Antibody Fv variants against a bacterial DUF2188 protein

The starting design was an antibody Fv of 226 residues, modelled against a bacterial DUF2188 domain-containing protein. The target sequence may represent just one domain of that protein.

Target: MTIKNQHVTPHPSGGWQIKGAGNSRATLKTATQLEAVNRATQIAQNQKSELIIHRKNGQIREKNSYGNDKFPPRG

Starting design: VH: QVQLKESGPGLVAPSQSLSITCTVSGFSLTDYSVHWVRQPPGKGLEWLGVITRGGDTEYNSALMSRLSINRDNSKSQVFLKLNSLQTDDTAIYYCARTKSLLNLYFDYWGQGTLVTVSA VL: DIQMTQSPASLSASVGETVTITCRASENGGRKLAWYQHKQGKSPQLLVYNADNLAEGVPSRFSGSGSGTQFSLKINSLQPEDFGSYYCQHGLLLPLTFGGGTKLEIK

Predicted complex (target, then binder):
Amino acid sequence: MTIKNQHVTPHPSGGWQIKGAGNSRATLKTATQLEAVNRATQIAQNQKSELIIHRKNGQIREKNSYGNDKFPPRG
Amino acid sequence: QVQLKESGPGLVAPSQSLSITCTVSGFSLTDYSVHWVRQPPGKGLEWLGVITRGGDTEYNSALMSRLSINRDNSKSQVFLKLNSLQTDDTAIYYCARTKSLLNLYFDYWGQGTLVTVSA
Amino acid sequence: DIQMTQSPASLSASVGETVTITCRASENGGRKLAWYQHKQGKSPQLLVYNADNLAEGVPSRFSGSGSGTQFSLKINSLQPEDFGSYYCQHGLLLPLTFGGGTKLEIK
């Protein structure tokens, strides 16, 4: 499983987008930041990755880790 | 001194609309999201909706056809409107704030205002 | 939507006793769970956030624990002022949901 941190950023054509880190294409476009955040939270929780929310100017507003699990230690 | 205070009509007839104002002080509505929560008599707490610090809204799906939330940042006020009232809309209505968009807990609540919907 | 199942619905205990209230979430929400105290005639008051972080000004006899789907609020050495209702609330996703509440009566 490839873990990609999720970014909520302004979309160039208006609205908001959710992108995995390093992807050139949005996973999802939404009309509002709140909608994008709620959807991206589910993605980051399911993938146990980070979610990074950006302001309209691109600066990071907030981030949260949903846990990058390490392999459990033996015994 | 963070404070939220609800002001509502007290008694309202069925089929009319409810308007409640939450006046806040000690923080800016551009830094915190404000939610509405109600408690019907003898029942638990029910989340109604939010207006975020960025101005986005989301509503409880059971109520979204009748509910709107607006604000006036310059007056430090958030407004709840609930249309087509029924008697089971009788409740204490609270406003409460969250800071984070990603970790949603209410650090401050208003004192609540009782709204009774009765003929 | 994440649903919260809180138990017990009511609880009667004596001053000095230790009680535990539990909440189960329908989906794994990590540690994003809060507890509130709601005394008659007052607004709800935050007790615990992020499952186990005690809010400012809350007595140390309160503690929270759990993660994922199972959470508990423990009150050690009950005091007369602890009577009232208690609610859990998940904080991962909208819509926010509360547990059904626990009414704590002090004998």

Every structure and outcome here reflects a computed picture of the interface, and none was measured at the bench. Residues are numbered sequentially along each chain, without an antibody numbering scheme.

The Fv sat across a target helix and the neighbouring strands. In CDR-H3, heavy-chain L101 lay against target I53, and heavy-chain L102 against target L51, I53 and E62 to N64. Both leucines made backbone hydrogen bonds to target E62, which also bonded to heavy-chain S100. In CDR-H2, heavy-chain T52 and D56 met the start of the helix around target L34, while heavy-chain R53 lay by target R61 and E62. In CDR-L3, light-chain L92, L93 and L94 followed the helix from target L34 to Q45. In CDR-L1, light-chain N28 and K32 hydrogen-bonded to target Q45 and N64, respectively.

Design 1 combined heavy-chain S100Y with light-chain L92D and L93S, and predicted binding dropped sharply. Heavy-chain S100 had bonded to target E62, and the two leucines had together covered target N38, T41, Q42, Q45 and Y66. The variant could not be placed reliably, so its contacts were unknown. Crowding by tyrosine and the loss of nonpolar surface along the helix were both plausible causes, but their effects could not be separated. The starting design remained the parent sequence.

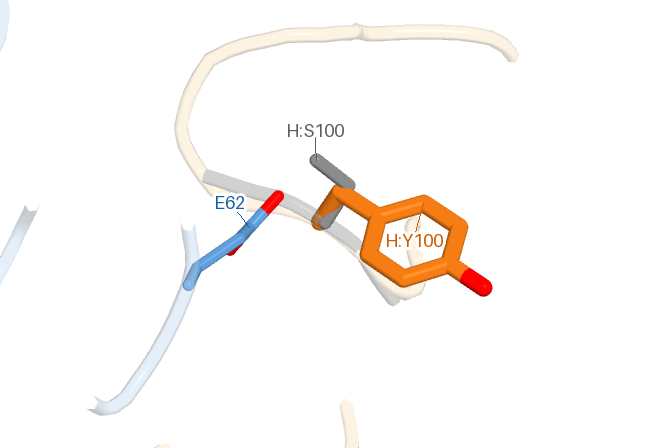
Heavy-chain S100Y is laid onto the earlier pose beside target E62, with the old side chain gray, the new one orange and the target blue. In every panel, a dashed line is a polar contact in that particular model; the text follows the consensus of the predictions, so the two can differ.

Design 2 carried heavy-chain R53D, which made the Fv a far better predicted binder than the parent sequence. The arginine had formed a salt bridge with target E62, but it had also rested against target R61, putting two positive charges together. Aspartate formed a salt bridge with R61 instead, and heavy-chain L101 gained contact with that same arginine. Turning repulsion into attraction apparently outweighed the lost pairing with E62. The edit was carried forward.

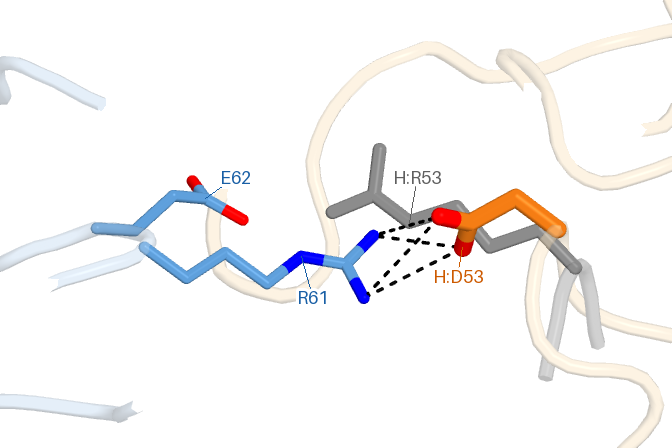
Heavy-chain R53D is shown with target R61 and E62.

Design 3 brought together heavy-chain L101D and light-chain G29N and L93T: computed binding went far down. Heavy-chain L101 had touched target I53 and R61 and bonded through its backbone to target E62. Aspartate traded all this for a salt bridge with R61, while heavy-chain D53 lost its own. Light-chain G29 had grazed target Q45, whereas asparagine found no lasting partner. Light-chain T93 kept target N38 and T41 but lost Q42, and light-chain K32 lost its bond to target N64. A charge in the leucine's nonpolar site seemed the likeliest cause, although that edit was not isolated. None of the edits was kept.

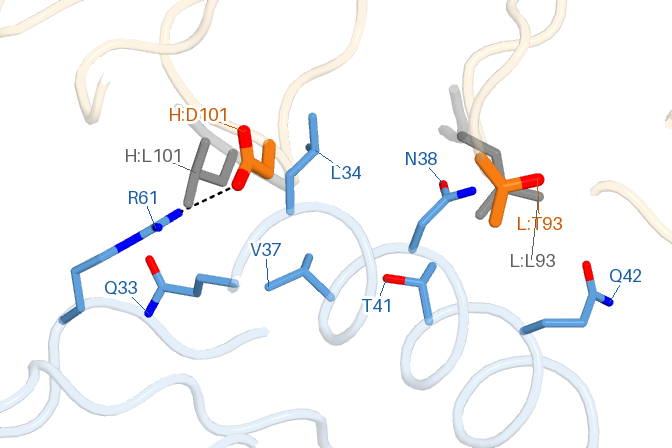
Heavy-chain L101D and light-chain L93T are shown with target Q33, L34, V37, N38, T41, Q42 and R61.

Design 4 added light-chain K32Y, which was predicted to make binding tighter. Like the lysine, tyrosine hydrogen-bonded to target N64, and it also leaned against target Y66. Heavy-chain L101 picked up target V37. The gain could have come from the added contact, or from removing a charge that is costly to shield from water. This design became the parent sequence.

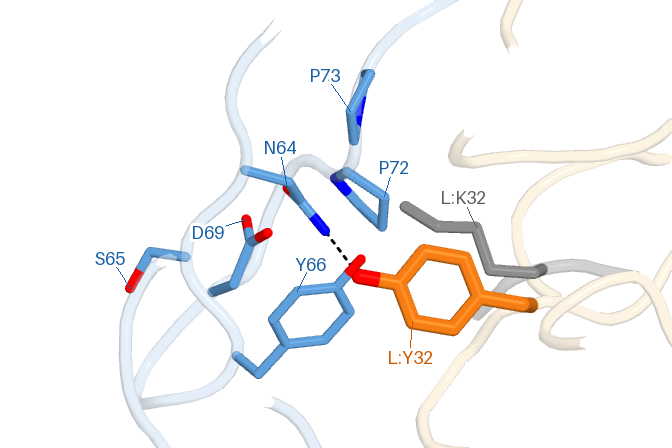
Light-chain K32Y is shown with nearby target residues, including N64, S65 and Y66.

Design 5 introduced heavy-chain D56S, which impaired modelled binding. The aspartate had nestled against target T32 and L34 and hydrogen-bonded to the backbone of target Q33 and L34. The first turn of a helix exposes backbone NH groups, which suit a carboxylate well. Serine, shorter and neutral, only brushed these residues, which probably explained the loss. Heavy-chain K99 gained a backbone bond to target R61, while heavy-chain L101 lost target V37. The aspartate was retained.

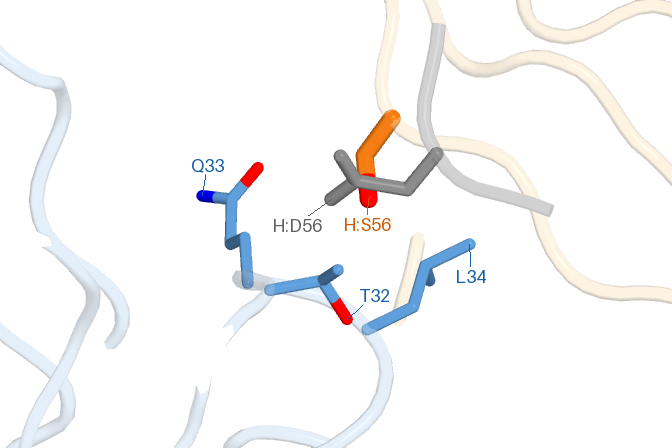
Heavy-chain D56S is shown with target T32, Q33 and L34.

Design 6, bearing heavy-chain S100I, was predicted to engage the target less tightly than the parent sequence. Isoleucine still touched target E62 but had no hydroxyl to replace the serine's hydrogen bond. Bonds gained from the backbone of heavy-chain L102 to target E62 and from heavy-chain N103 to target N64 did not compensate. The glutamate seemed to prefer a small polar neighbour, and serine stayed.

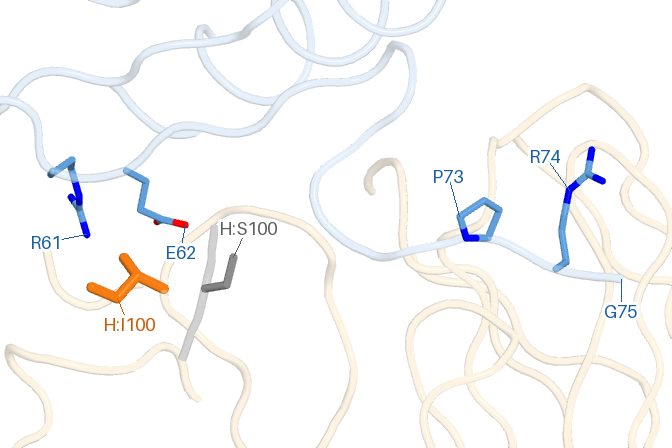
Heavy-chain S100I is shown with target R61, E62, P73, R74 and G75.

Design 7 combined heavy-chain G54L and E58M with light-chain G30N, and predicted binding rose. Heavy-chain L54 reached target Q33, where glycine had made no consistent contact. Heavy-chain M58 kept the glutamate's contact with target L34 and extended to N38. Light-chain N30 turned a glancing approach to target Q45 into a hydrogen bond, and the backbone bond from light-chain N28 to Q45, seen at the start, reappeared. Fuller coverage of the helix may have helped, but no single edit could be credited. All three entered the parent sequence.

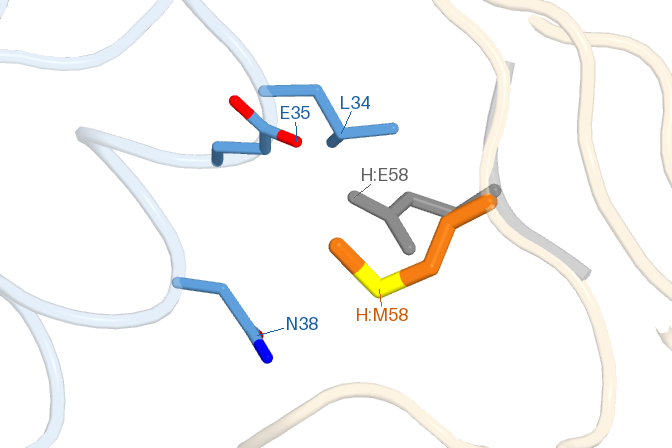
Heavy-chain E58M is shown with target L34, E35 and N38.

Design 8 carried heavy-chain D53T, T57D and S100R, which made the Fv a far poorer predicted binder than the parent sequence. Previously, heavy-chain D53 had paired with target R61, heavy-chain S100 had bonded to target E62, and heavy-chain T57 had skimmed target L34. No dependable arrangement emerged for the variant. Threonine could not supply the charge for the salt bridge, and arginine may have been too bulky for the serine's place despite the nearby glutamate. Both explanations remained conjecture, and the edits were dropped.

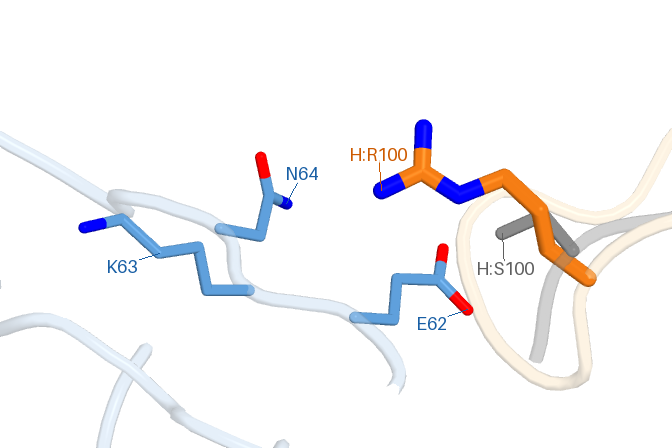
Heavy-chain S100R is laid onto the earlier pose beside target E62, K63 and N64.

Design 9 had the single edit heavy-chain L54M: computed binding stayed put. Methionine retained the leucine's contact with target Q33 and also reached target W16. The extra contact brought no clear benefit, suggesting that either nonpolar side chain served here. Leucine was kept.

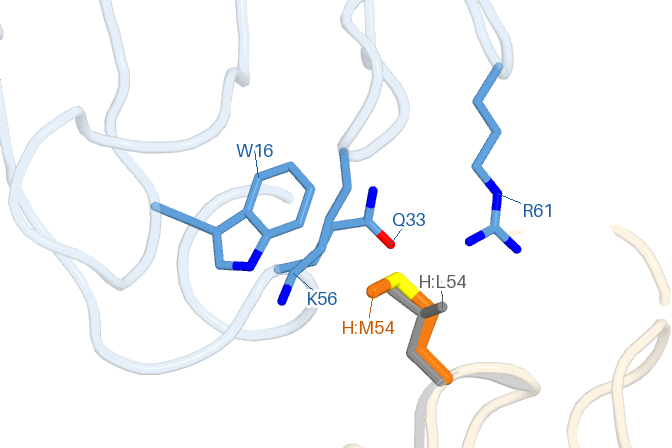
Heavy-chain L54M is shown with target W16, Q33, K56 and R61.

Design 10 added light-chain L93T alone, and predicted binding was essentially no different. Leucine had spanned target N38, T41 and Q42, whereas the smaller threonine met only T41. The outer contacts therefore looked dispensable. This also suggested that the large loss in design 3 came from its other edits, although the parent had changed since then. The edit was not adopted.

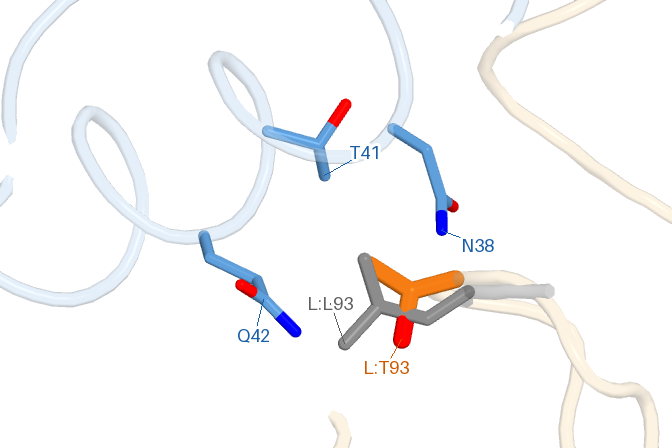
Light-chain L93T is shown with target N38, T41 and Q42.

Design 11 introduced heavy-chain D53E, which did not appreciably move modelled binding. Glutamate formed a salt bridge with target R61, as aspartate had. Negative charge appeared to matter more than length, perhaps because the flexible arginine could accommodate either acid. Aspartate remained in the parent sequence.

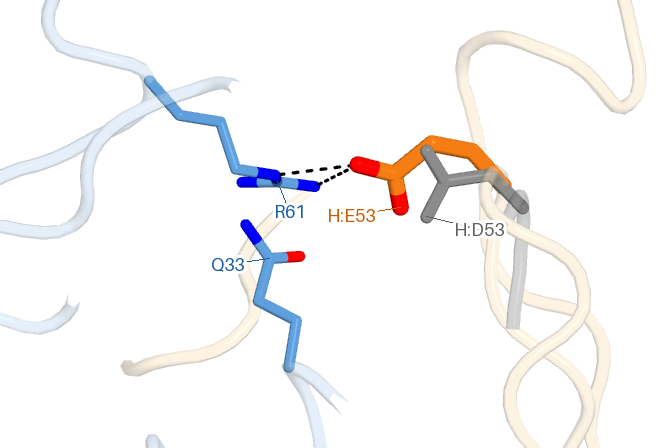
Heavy-chain D53E is shown with target Q33 and R61.

Design 12, bearing heavy-chain M58W, was predicted to engage the target about as tightly as the parent sequence. Tryptophan covered target L34 and N38, as methionine had, and added E35. There seemed to be room for a large ring here but little reward for it, and the edit was not carried forward.

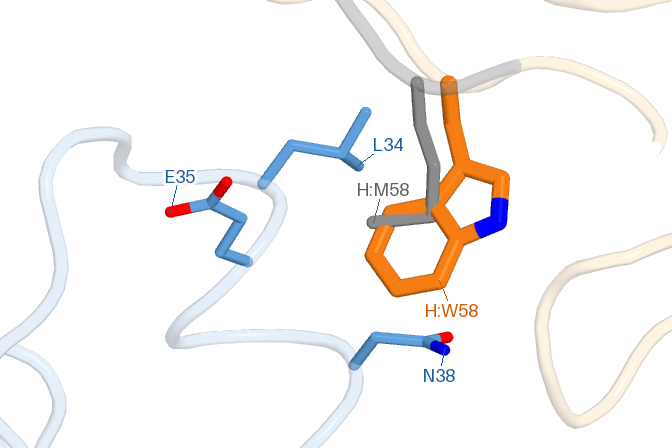
Heavy-chain M58W is shown with target L34, E35 and N38.

In design 13, with light-chain L93I, predicted binding stayed level. Isoleucine, which branches closer to the backbone than leucine, kept target T41 and Q42 but lost N38. Target T41 was the contact common to leucine, isoleucine and threonine, and exact shape seemed to matter little among them. The parent sequence was unchanged.

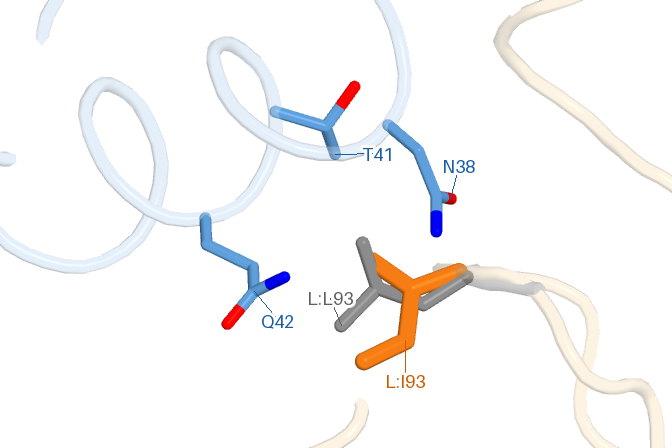
Light-chain L93I is shown with target N38, T41 and Q42.

Design 14 carried light-chain Y32N, which left the Fv roughly equivalent to the parent sequence as a predicted binder. Tyrosine's bond to target N64 and contact with target Y66 vanished, and asparagine made no persistent contact of its own. Heavy-chain M58 also lost target N38 and light-chain N30 lost its bond to target Q45, while heavy-chain L102 gained a backbone bond to target E62. These contacts did not explain the level outcome. Possibly design 4 had owed more to removing lysine than to adding a ring. Tyrosine was retained.

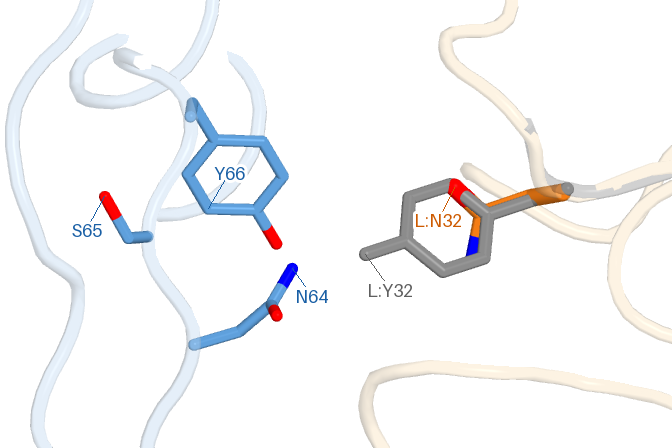
Light-chain Y32N is shown with target N64, S65 and Y66.

Design 15 had the edit heavy-chain M58S: computed binding held about steady. Serine gave up the methionine's contact with target N38 and only grazed L34. Those contacts apparently contributed little, hinting that the gain in design 7 came from its other edits or from removing the glutamate. Methionine stayed.

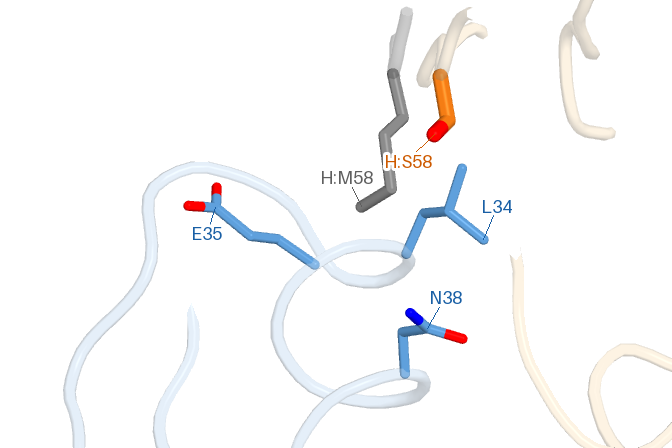
Heavy-chain M58S is shown with target L34, E35 and N38.

Design 16 added heavy-chain M58Y, which was predicted to make little difference to binding. Despite its size, tyrosine made only slight contact with target L34 and N38, where methionine had rested. With small, flexible and aromatic side chains all faring alike, the position looked permissive. The edit was not kept.

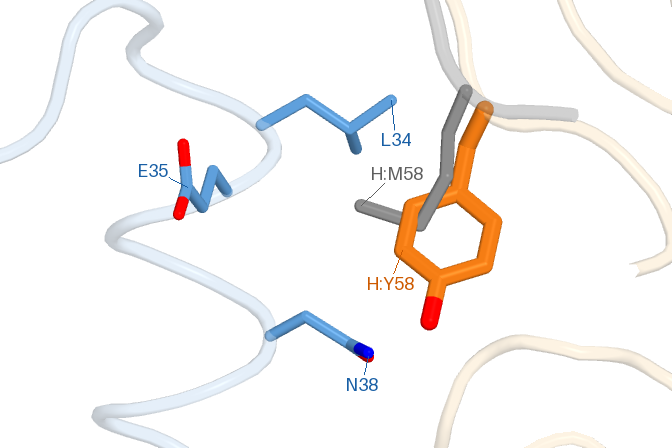
Heavy-chain M58Y is shown with target L34, E35 and N38.

The best overall was design 7, which carried heavy-chain R53D, G54L and E58M and light-chain G30N and K32Y. Its predicted binding was far better than that of the starting design, and its interface was modelled with confidence.

Final design: VH: QVQLKESGPGLVAPSQSLSITCTVSGFSLTDYSVHWVRQPPGKGLEWLGVITDLGDTMYNSALMSRLSINRDNSKSQVFLKLNSLQTDDTAIYYCARTKSLLNLYFDYWGQGTLVTVSA VL: DIQMTQSPASLSASVGETVTITCRASENGNRYLAWYQHKQGKSPQLLVYNADNLAEGVPSRFSGSGSGTQFSLKINSLQPEDFGSYYCQHGLLLPLTFGGGTKLEIK

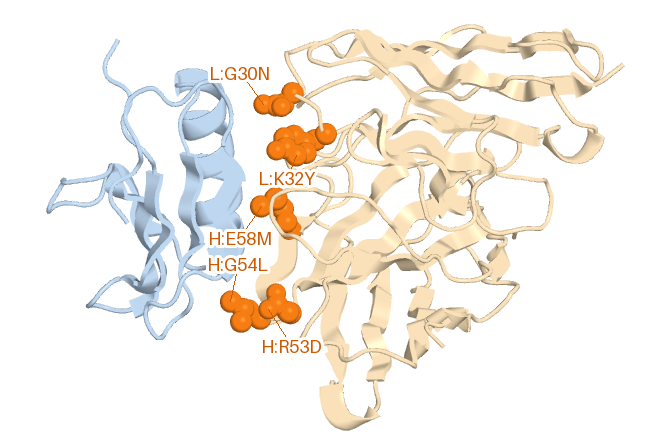
The whole final complex is shown with the target pale blue, the binder pale orange and the side chains that differ from the start as orange spheres.

Against this target, the predictions most clearly favored an acid at heavy-chain position 53, either aspartate or glutamate, to pair with target R61. They also favored heavy-chain D56 against the backbone at the start of the target helix, and a small hydrogen-bonding side chain, heavy-chain S100, beside target E62. Nonpolar contact came from heavy-chain L101 and L102 on the strands and light-chain L92 to L94 along the helix, although among these only light-chain L93 was edited alone.

Elsewhere the predictions allowed latitude. Heavy-chain position 54 accepted leucine or methionine, and heavy-chain position 58 accepted neutral side chains from serine to tryptophan. Light-chain position 93 took leucine, isoleucine or threonine. At light-chain position 32, tyrosine fared better than lysine and asparagine later matched tyrosine. Light-chain N30 offered a polar partner for target Q45, though its own contribution was unresolved.

The predictions disfavored arginine at heavy-chain position 53, serine in place of heavy-chain D56 and isoleucine in place of heavy-chain S100. Combinations that put a bulky residue at heavy-chain position 100, or aspartate in place of heavy-chain L101 or light-chain L92, fared far worse. Matching the target's charges and hydrogen-bonding groups at the main sites improved or preserved predicted binding, while simply touching more target residues did not reliably help.